# Side-chain swaps in an antibody Fv against a Bacteroidota ABM domain-containing protein

A lone tryptophan sits among the largely charged residues of the site examined here, on an ABM domain-containing protein from Bacteroidota. The binder is a 226-residue antibody Fv. All structures and outcomes are computed, with each swap's effect inferred from a predicted interface and never measured.

Target sequence: MTKKVFAYIWEYIVKEEYMTEFEKVYGPEGDWVQLFRKGKGYFATDLDQDMHSTNRFLTVDYWNTKEDRDNFHKKYSKEFLELDKHCERFTEQERLIGDFDTTMNRYYKM

Starting Fv: VH: QVQLQQPGSELVRPGASVKLSCKASGYTDALLLIHWVKQRPGQGLEWIGNIALTNRKTNYNEKFKRKATLTVDTSSNTAYMELSSLTSEDSAVYFCTVDAFQYWGQGTSVTVSS VL: DVVMTQTPLSLPVSLGDQASISCRSSQSFLHENYVQRVHWYLQKPGQSPKLLIYKVSILNSGVPDRFSGSGSGTDFTLKISRVEAEDLGVYFCSQRVHNPYTFGGGTKLEIK

A model of the two together, with the target as the first chain:
Amino acid sequence: MTKKVFAYIWEYIVKEEYMTEFEKVYGPEGDWVQLFRKGKGYFATDLDQDMHSTNRFLTVDYWNTKEDRDNFHKKYSKEFLELDKHCERFTEQERLIGDFDTTMNRYYKM
Amino acid sequence: QVQLQQPGSELVRPGASVKLSCKASGYTDALLLIHWVKQRPGQGLEWIGNIALTNRKTNYNEKFKRKATLTVDTSSNTAYMELSSLTSEDSAVYFCTVDAFQYWGQGTSVTVSS
Amino acid sequence: DVVMTQTPLSLPVSLGDQASISCRSSQSFLHENYVQRVHWYLQKPGQSPKLLIYKVSILNSGVPDRFSGSGSGTDFTLKISRVEAEDLGVYFCSQRVHNPYTFGGGTKLEIK
């Protein structure tokens, strides 16, 4: 069974002294996911650590549709920005890799 | 939202030291990064440094590394900045602010008077 | 140190005017999908700075939509489409990309 979802991917270069805290906050059970779960159509988040550059991480956030993600940003923009400002300290650099239409195999929610 | 409370003013003698406080409230997690910023009339804003409440790690503007010492008391959620060997150049308003400079204390006016 | 150069230093306006304030950095920041930690603040007399614009172009909560920010690399701009009395004061840009973090020298928005 295949699904089509909207995904966006961010790259982070994380400061060594904040690695553990970053993983906790950005991970699948972290503060970002708890915020995203308030949005209609939030599906899942992956946190990927680069095996060859261990301070480099990607997040992949999945939403049923781009519209659902855009509506989340409108409704929860204040909470989103507050968390984002708090999280600035963890990273040297942040880069948007892109927005994607994603086709995936069967995927169950938590 | 975070509130940062600072005393209004300090009058000090040249050559002395002063310890300024910044008490954070309205935030229960110890995830704050406290920054200190100097403002002299006509000279704009200068970042002094920061201290993380979670691990007490400090980063200083090299210009202030021998002038300022940053500490925290996690039991009271209070950051401190000690300014040493005070001169007239240290007369300024000193602000504390957090993380991405989104919340600011009201500032402490330090006057160094002979 | 990264120098943030603001122009003009003083910007006299009439209420209802458009206003534009420039901030130029001495070093290029990353661009093309990179987050640029360049921000704008308003400071009124006797008050602390207040965050207006976060990461070049994002309005802070409660900031009216007559404010906008733009720029990339070395050149950043704050615009006010119609100046109101509450907008008067000193505007600062800042960068938090390189230690030491630095601020522009300020632009005073004042009535003609």

Binder residues carry the prefix H: (heavy) or L: (light), and unprefixed residues belong to the target. Numbering is sequential along each chain and follows no antibody scheme.

Initially, light-chain CDR-L1 lies along the target strand around Glu94 and Leu96, with L:Val35 against Trp10. CDR-L2, CDR-L3 and the heavy chain meet the helical stretch from Leu81 to Arg89. Each trial modifies the incumbent, the best design so far, and is compared with it.

## Trial 1: H:L33D

The H:L33D variant is predicted to bind more strongly than the starting design. In CDR-H1, the leucine rests against Arg89, whereas the aspartate only grazes Lys15, Tyr18 and Arg89. An acid may suit the two basic neighbours better, although no salt bridge appears to account for the gain. This variant becomes the incumbent.

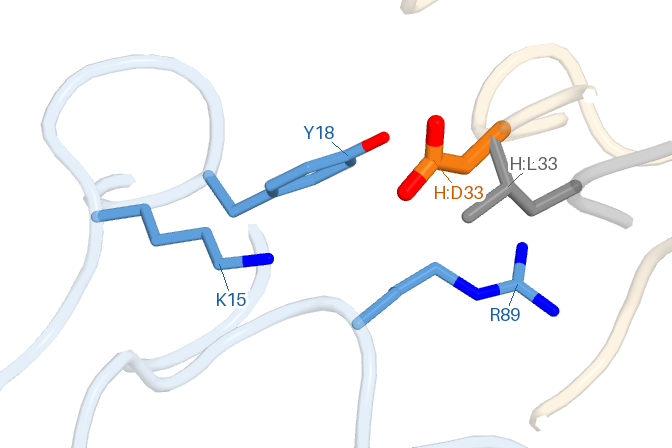
H:L33D beside Lys15, Tyr18 and Arg89, with the old side chain gray, the new one orange and target residues blue. Each close-up shows one of several predicted models, with close polar atoms joined by dashes; the text counts only contacts that most of the models share.

## Trial 2: H:K57R/L:H39D

The predicted affinity of H:K57R/L:H39D falls behind the incumbent's. In CDR-H2, H:Lys57 forms a salt bridge with Glu17; the arginine pairs with Glu16 instead while still touching Glu17. In CDR-L1, L:His39 brushes Glu88, but the aspartate makes no lasting contact. An acid near Glu88 could be unfavourable, though the swaps cannot be separated. Neither is kept.

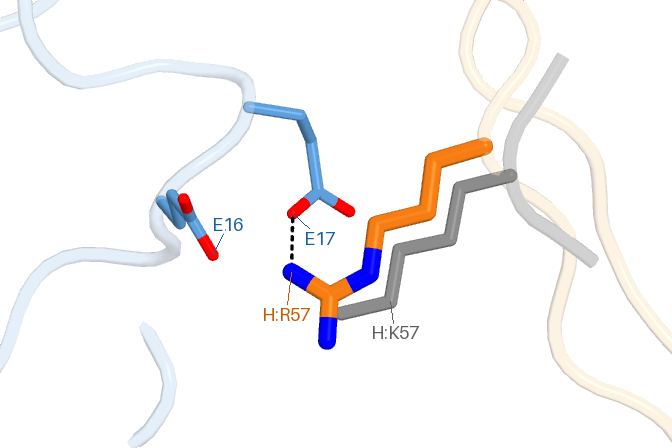
H:K57R with Glu16 and Glu17.

## Trial 3: H:D29L/H:T54K

In the model, H:D29L/H:T54K seems to hurt binding. Leucine in CDR-H1 gives up the hydrogen bond to His86 and the salt bridge to Arg89 made by H:Asp29. In CDR-H2, lysine replaces a threonine that skims Glu17 and Tyr18, and pairs with Glu21. That new pair apparently fails to repay the loss, and the incumbent stands.

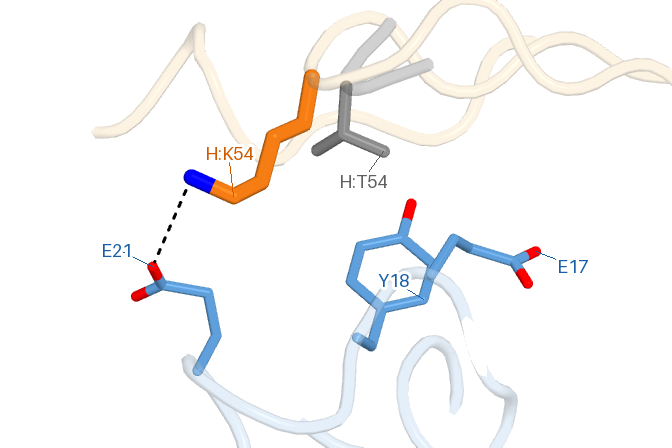
H:T54K with Glu17, Tyr18 and Glu21.

## Trial 4: L:Y54I/L:R96L

The L:Y54I/L:R96L variant is expected to bind more weakly than the incumbent. Framework residue L:Tyr54 covers Leu81, Lys85 and Glu88 and hydrogen-bonds to Glu88; isoleucine retains only the Lys85 contact. Leucine in CDR-L3 forfeits the salt bridge from L:Arg96 to Glu88. Both swaps remove polar partners of this glutamate, a plausible cause, and both are dropped.

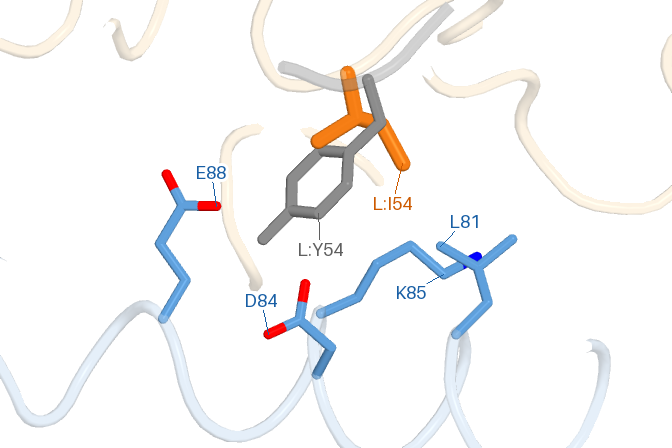
L:Y54I with Leu81, Asp84, Lys85 and Glu88.

## Trial 5: L:N60D/L:Y101R

The computed affinity of L:N60D/L:Y101R comes out ahead. In CDR-L2, aspartate turns the asparagine's hydrogen bond to Lys85 into a salt bridge, despite the nearby negative charge of Glu82. In CDR-L3, arginine just reaches Glu88, where the tyrosine had no consistent target contact. L:Arg37 also gains a salt bridge to Glu88. Better charge matching may explain the gain, but neither swap is isolated. Both carry forward.

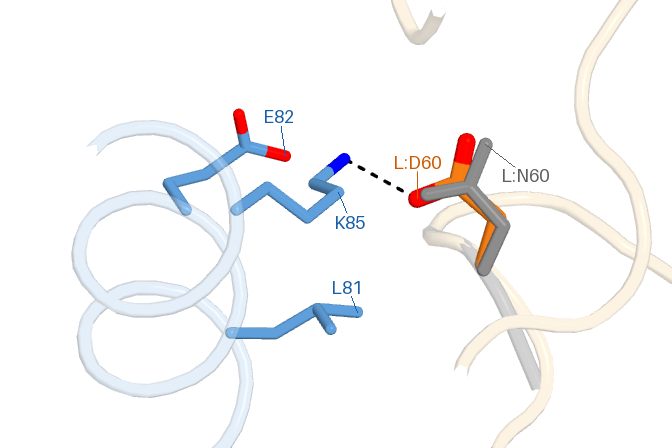
L:N60D with Leu81, Glu82 and Lys85.

## Trial 6: L:R37H/L:H39K

Modelling suggests that L:R37H/L:H39K hurts binding greatly. In CDR-L1, L:Arg37 forms salt bridges with Glu88 and Glu94 and hydrogen-bonds to the backbone and side chain of Thr91. The shorter, mostly neutral histidine hydrogen-bonds to the glutamates but loses Thr91. L:Lys39 converts a hydrogen bond with Glu88 into a salt bridge, which seemingly cannot replace the arginine's network. The incumbent remains.

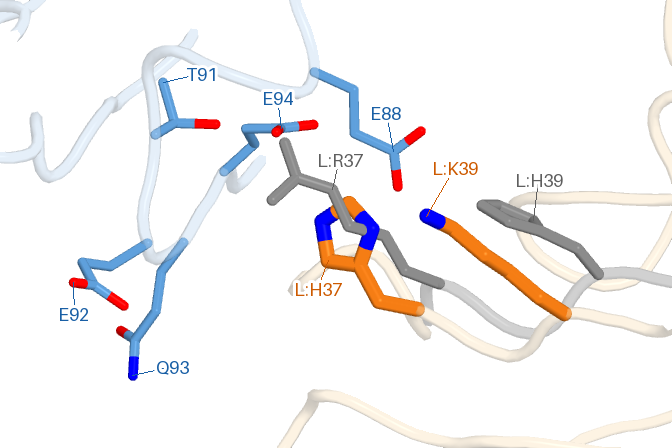
L:R37H/L:H39K with Glu88, Thr91 and Glu94.

## Trial 7: H:D99S

The H:D99S variant is predicted to bind far more weakly than the incumbent. In CDR-H3, H:Asp99 lies against His86 and forms a salt bridge with Arg89. Serine still touches Arg89 but loses the charge pairing and the His86 contact. As the only swap, it suggests that a carboxylate here matters considerably. The aspartate stays.

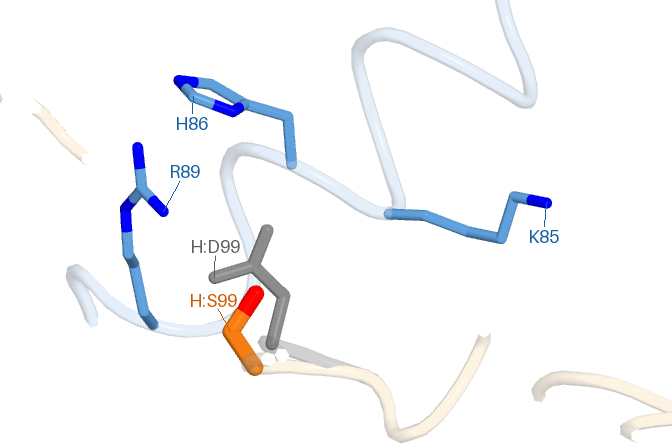
H:D99S with Lys85, His86 and Arg89.

## Trial 8: H:N55P/L:Y34V

Against the incumbent, H:N55P/L:Y34V comes out ahead in predicted affinity. Proline in CDR-H2 rests on Glu17, replacing the asparagine's hydrogen bond to that residue's backbone. Valine in CDR-L1 touches Gln93 and Arg95, as the tyrosine does. L:Asn33 regains a main-chain hydrogen bond with Leu96, and L:Lys55 a salt bridge with Glu94. Proline may stiffen its loop and valine may favour strand geometry, but their contributions are unresolved. Both join the incumbent.

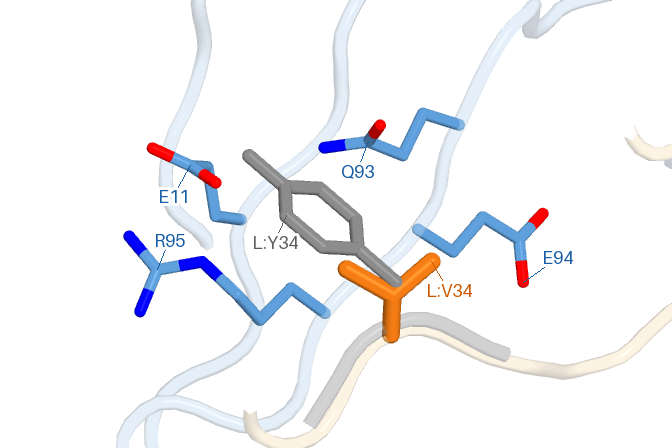
L:Y34V with Gln93, Glu94 and Arg95.

## Trial 9: L:R96K

By prediction, L:R96K seems to hurt binding. In the incumbent, L:Arg96 lies against Glu88 and hydrogen-bonds to the backbones of Glu88 and Thr91, despite the nearby positive Lys15. Lysine makes a salt bridge with Glu88 but loses those backbone bonds. The branched guanidinium group probably offers something that charge alone does not. Arginine is retained.

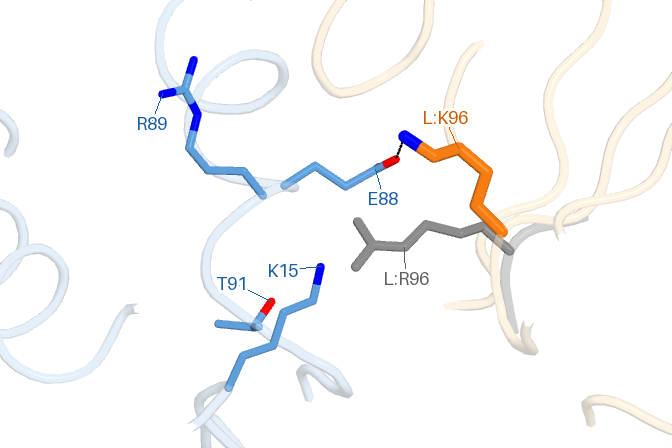
L:R96K with Lys15, Glu88 and Thr91.

## Trial 10: L:R37F/L:R96K

The L:R37F/L:R96K variant is expected to show weaker binding than the incumbent. Phenylalanine still lies against Glu88 and Glu94, but cannot supply the arginine's hydrogen bonds to Thr91 or its salt bridge to Glu94. L:Lys96 again trades backbone bonds for a Glu88 salt bridge. Since L:R96K is unfavourable alone, the phenylalanine's share is uncertain. Neither is adopted.

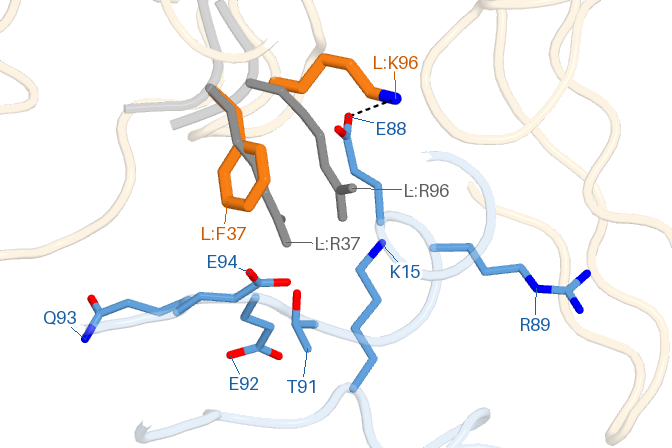
L:R37F/L:R96K with Glu88, Thr91 and Glu94.

## Trial 11: H:A52I/L:R96K

The modelled affinity of H:A52I/L:R96K trails the incumbent's. In CDR-H2, isoleucine extends the alanine's contact with Tyr18 to Glu17. L:Lys96 keeps only a salt bridge to Glu88, and CDR-H3 loses contacts with Lys85, His86 and Glu88. The added bulk does not appear to offset the lysine swap, so the incumbent holds.

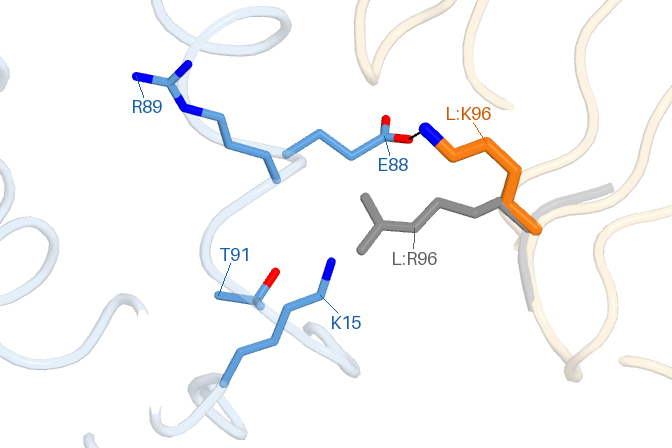
L:R96K with Lys15, Glu88 and Thr91.

## Trial 12: H:A52I/L:N99D

In the model, H:A52I/L:N99D seems neutral for binding. Isoleucine again spans Glu17 and Tyr18. In CDR-L3, aspartate forms a salt bridge with Lys15, whereas the asparagine only brushes Glu92. Meanwhile, H:Asp29 comes near the similarly charged Glu21. The effects may be small or may cancel, and neither swap is kept.

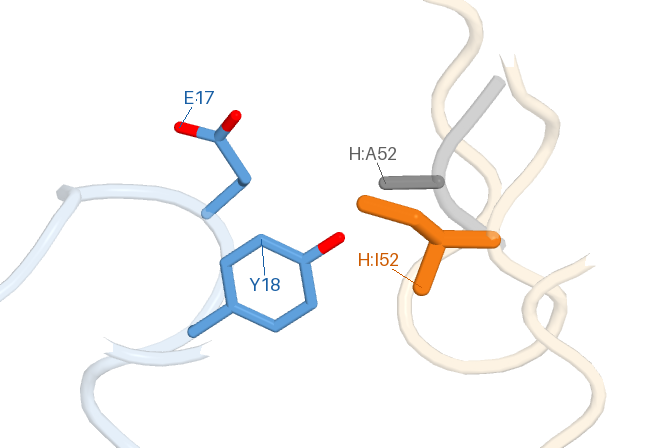
H:A52I with Glu17 and Tyr18.

## Trial 13: H:R56G/L:H31D

The H:R56G/L:H31D variant is expected to bind on par with the incumbent. Neither arginine nor glycine at this CDR-H2 position holds a target contact, though neighbouring H:Pro55 loses its contact with Glu17. In CDR-L1, aspartate replaces an unengaged histidine and pairs with Arg95. That salt bridge brings no evident net benefit, and the incumbent is unchanged.

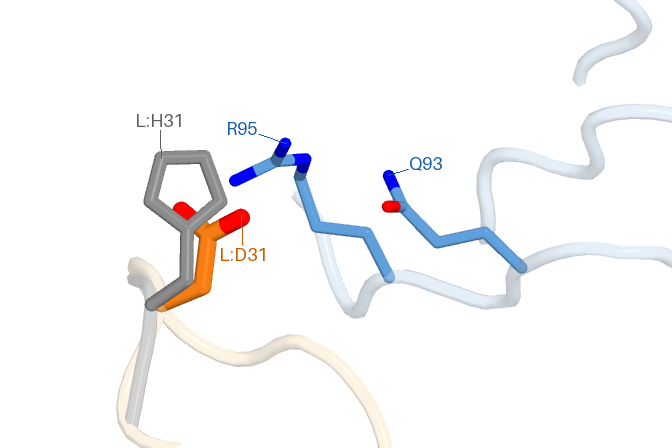
L:H31D with Gln93 and Arg95.

## Trial 14: L:H31D/L:R96K

The predicted affinity of L:H31D/L:R96K falls far behind. L:Asp31 pairs with Arg95 and L:Lys96 with Glu88, but the arginine's backbone bonds disappear. H:Asp33 and H:Ala52 also lose their contacts with Tyr18. This loosening may contribute, although the contacts do not clearly explain why the drop exceeds that of L:R96K alone. Both swaps are discarded.

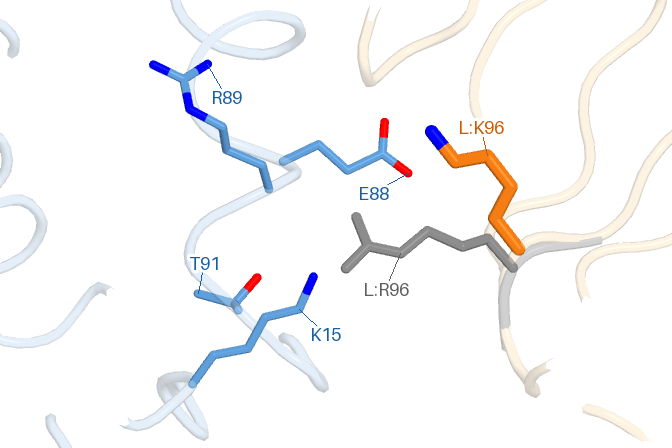
L:R96K with Lys15, Glu88 and Thr91.

## Trial 15: H:A52I/L:H31D

Modelling indicates that H:A52I/L:H31D hurts binding. Isoleucine adds its Glu17 contact, but L:Asp31 now only grazes Gln93 and makes no salt bridge with Arg95. L:Arg96 loses its hydrogen bond to the Thr91 backbone, a possible cause that cannot be assigned to either swap. The incumbent stays.

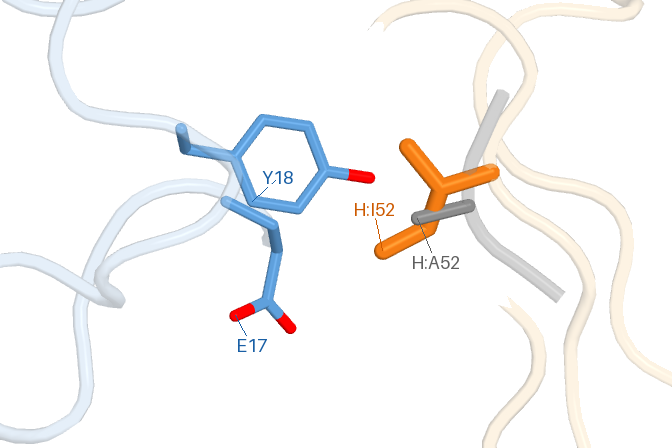
H:A52I with Glu17 and Tyr18.

## Trial 16: L:H31D/L:I58N

The L:H31D/L:I58N variant is expected to bind less strongly than the incumbent. L:Asp31 pairs with Arg95, and in CDR-L2 the asparagine skims Leu81 much as the isoleucine does. A polar group may be less suited to that leucine, but the contacts leave the decline unexplained. Neither swap carries forward.

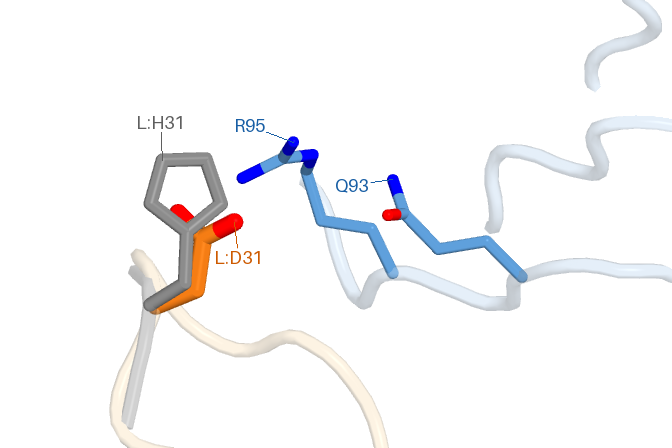
L:H31D with Gln93 and Arg95.

## Trial 17: H:Y27K/L:K55L

The computed affinity of H:Y27K/L:K55L lies far below the incumbent's. The model cannot place this variant reliably, so its contacts are unknown. In the incumbent, H:Tyr27 in CDR-H1 just reaches Arg89, while L:Lys55 in CDR-L2 bridges Asp84 and Glu94. Leucine cannot form those salt bridges, and lysine near Arg89 could be repelled. Either may contribute, and both are rejected.

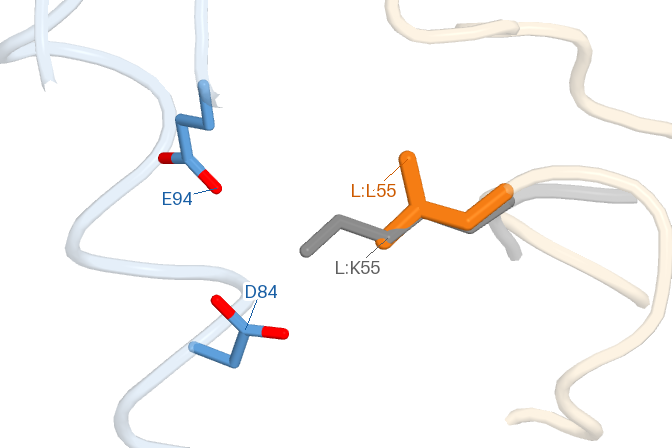
L:K55L with Asp84 and Glu94, shown with the variant laid onto the incumbent's pose.

## Trial 18: H:D33Y/H:D99E

By prediction, H:D33Y/H:D99E hurts binding severely. H:Asp33 touches and hydrogen-bonds to Tyr18; tyrosine keeps the contact but bonds to Glu17 instead. The longer H:Glu99 pairs with Lys15, giving up the aspartate's salt bridge to Arg89 and its contact with His86. Losing the Arg89 pairing echoes H:D99S and may be responsible, though the tyrosine could share the cost. Neither swap is kept.

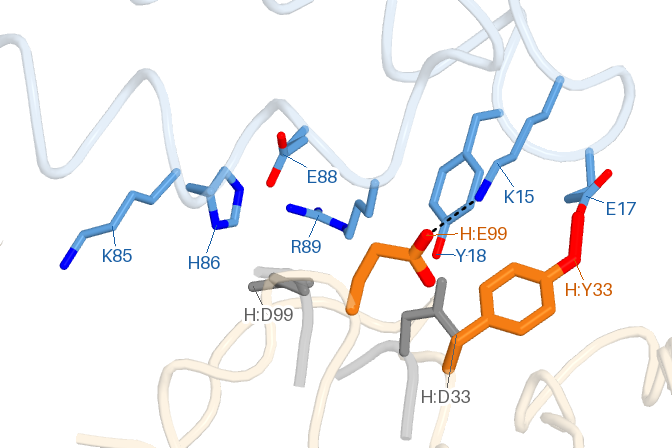
H:D33Y/H:D99E with Lys15, Glu17, Tyr18, His86 and Arg89.

## Final design

The best design is that of trial 8, carrying H:L33D/H:N55P/L:Y34V/L:N60D/L:Y101R. It is predicted to bind far better than the starting Fv, and its interface is modelled with confidence.

Final Fv: VH: QVQLQQPGSELVRPGASVKLSCKASGYTDALLDIHWVKQRPGQGLEWIGNIALTPRKTNYNEKFKRKATLTVDTSSNTAYMELSSLTSEDSAVYFCTVDAFQYWGQGTSVTVSS VL: DVVMTQTPLSLPVSLGDQASISCRSSQSFLHENVVQRVHWYLQKPGQSPKLLIYKVSILDSGVPDRFSGSGSGTDFTLKISRVEAEDLGVYFCSQRVHNPRTFGGGTKLEIK

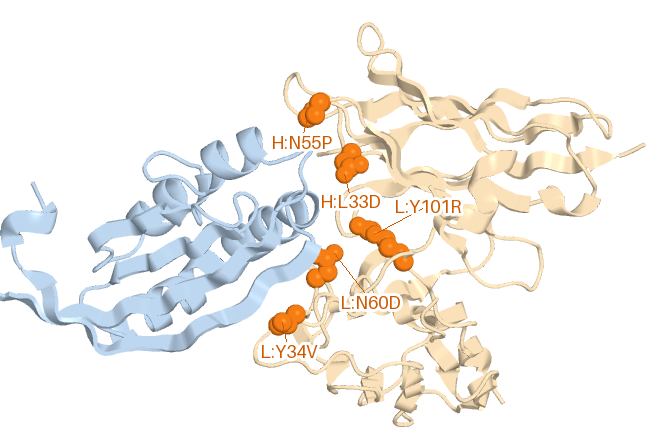
The final complex, with the target pale blue, the binder pale orange and side chains that differ from the start as orange spheres.

## What the predictions favour at this site

The predictions favour precisely placed charges. The clearest evidence comes from single swaps: aspartate over serine at H:99, facing His86 and Arg89; arginine over lysine at L:96, bonding to the Glu88 and Thr91 backbones; and aspartate over leucine at H:33, beside Tyr18.

Paired swaps give less certain support for basic side chains at L:37 and L:55, where arginine and lysine meet the acidic patch of Asp84, Glu88 and Glu94. They likewise support aspartate at L:60 against Lys85, tyrosine at L:54 across the helix, proline at H:55 and valine at L:34. L:Asn33 and L:Val35, never varied, hold the target strand through main-chain bonds, with the valine against Trp10.

The predictions argue against stripping polar partners from Glu88, removing the acid that pairs with Arg89, or assuming that side chains of equal charge are interchangeable. Variants adding peripheral salt bridges at L:31 or L:99, or bulk at H:52, bring no predicted gain in the combinations tried.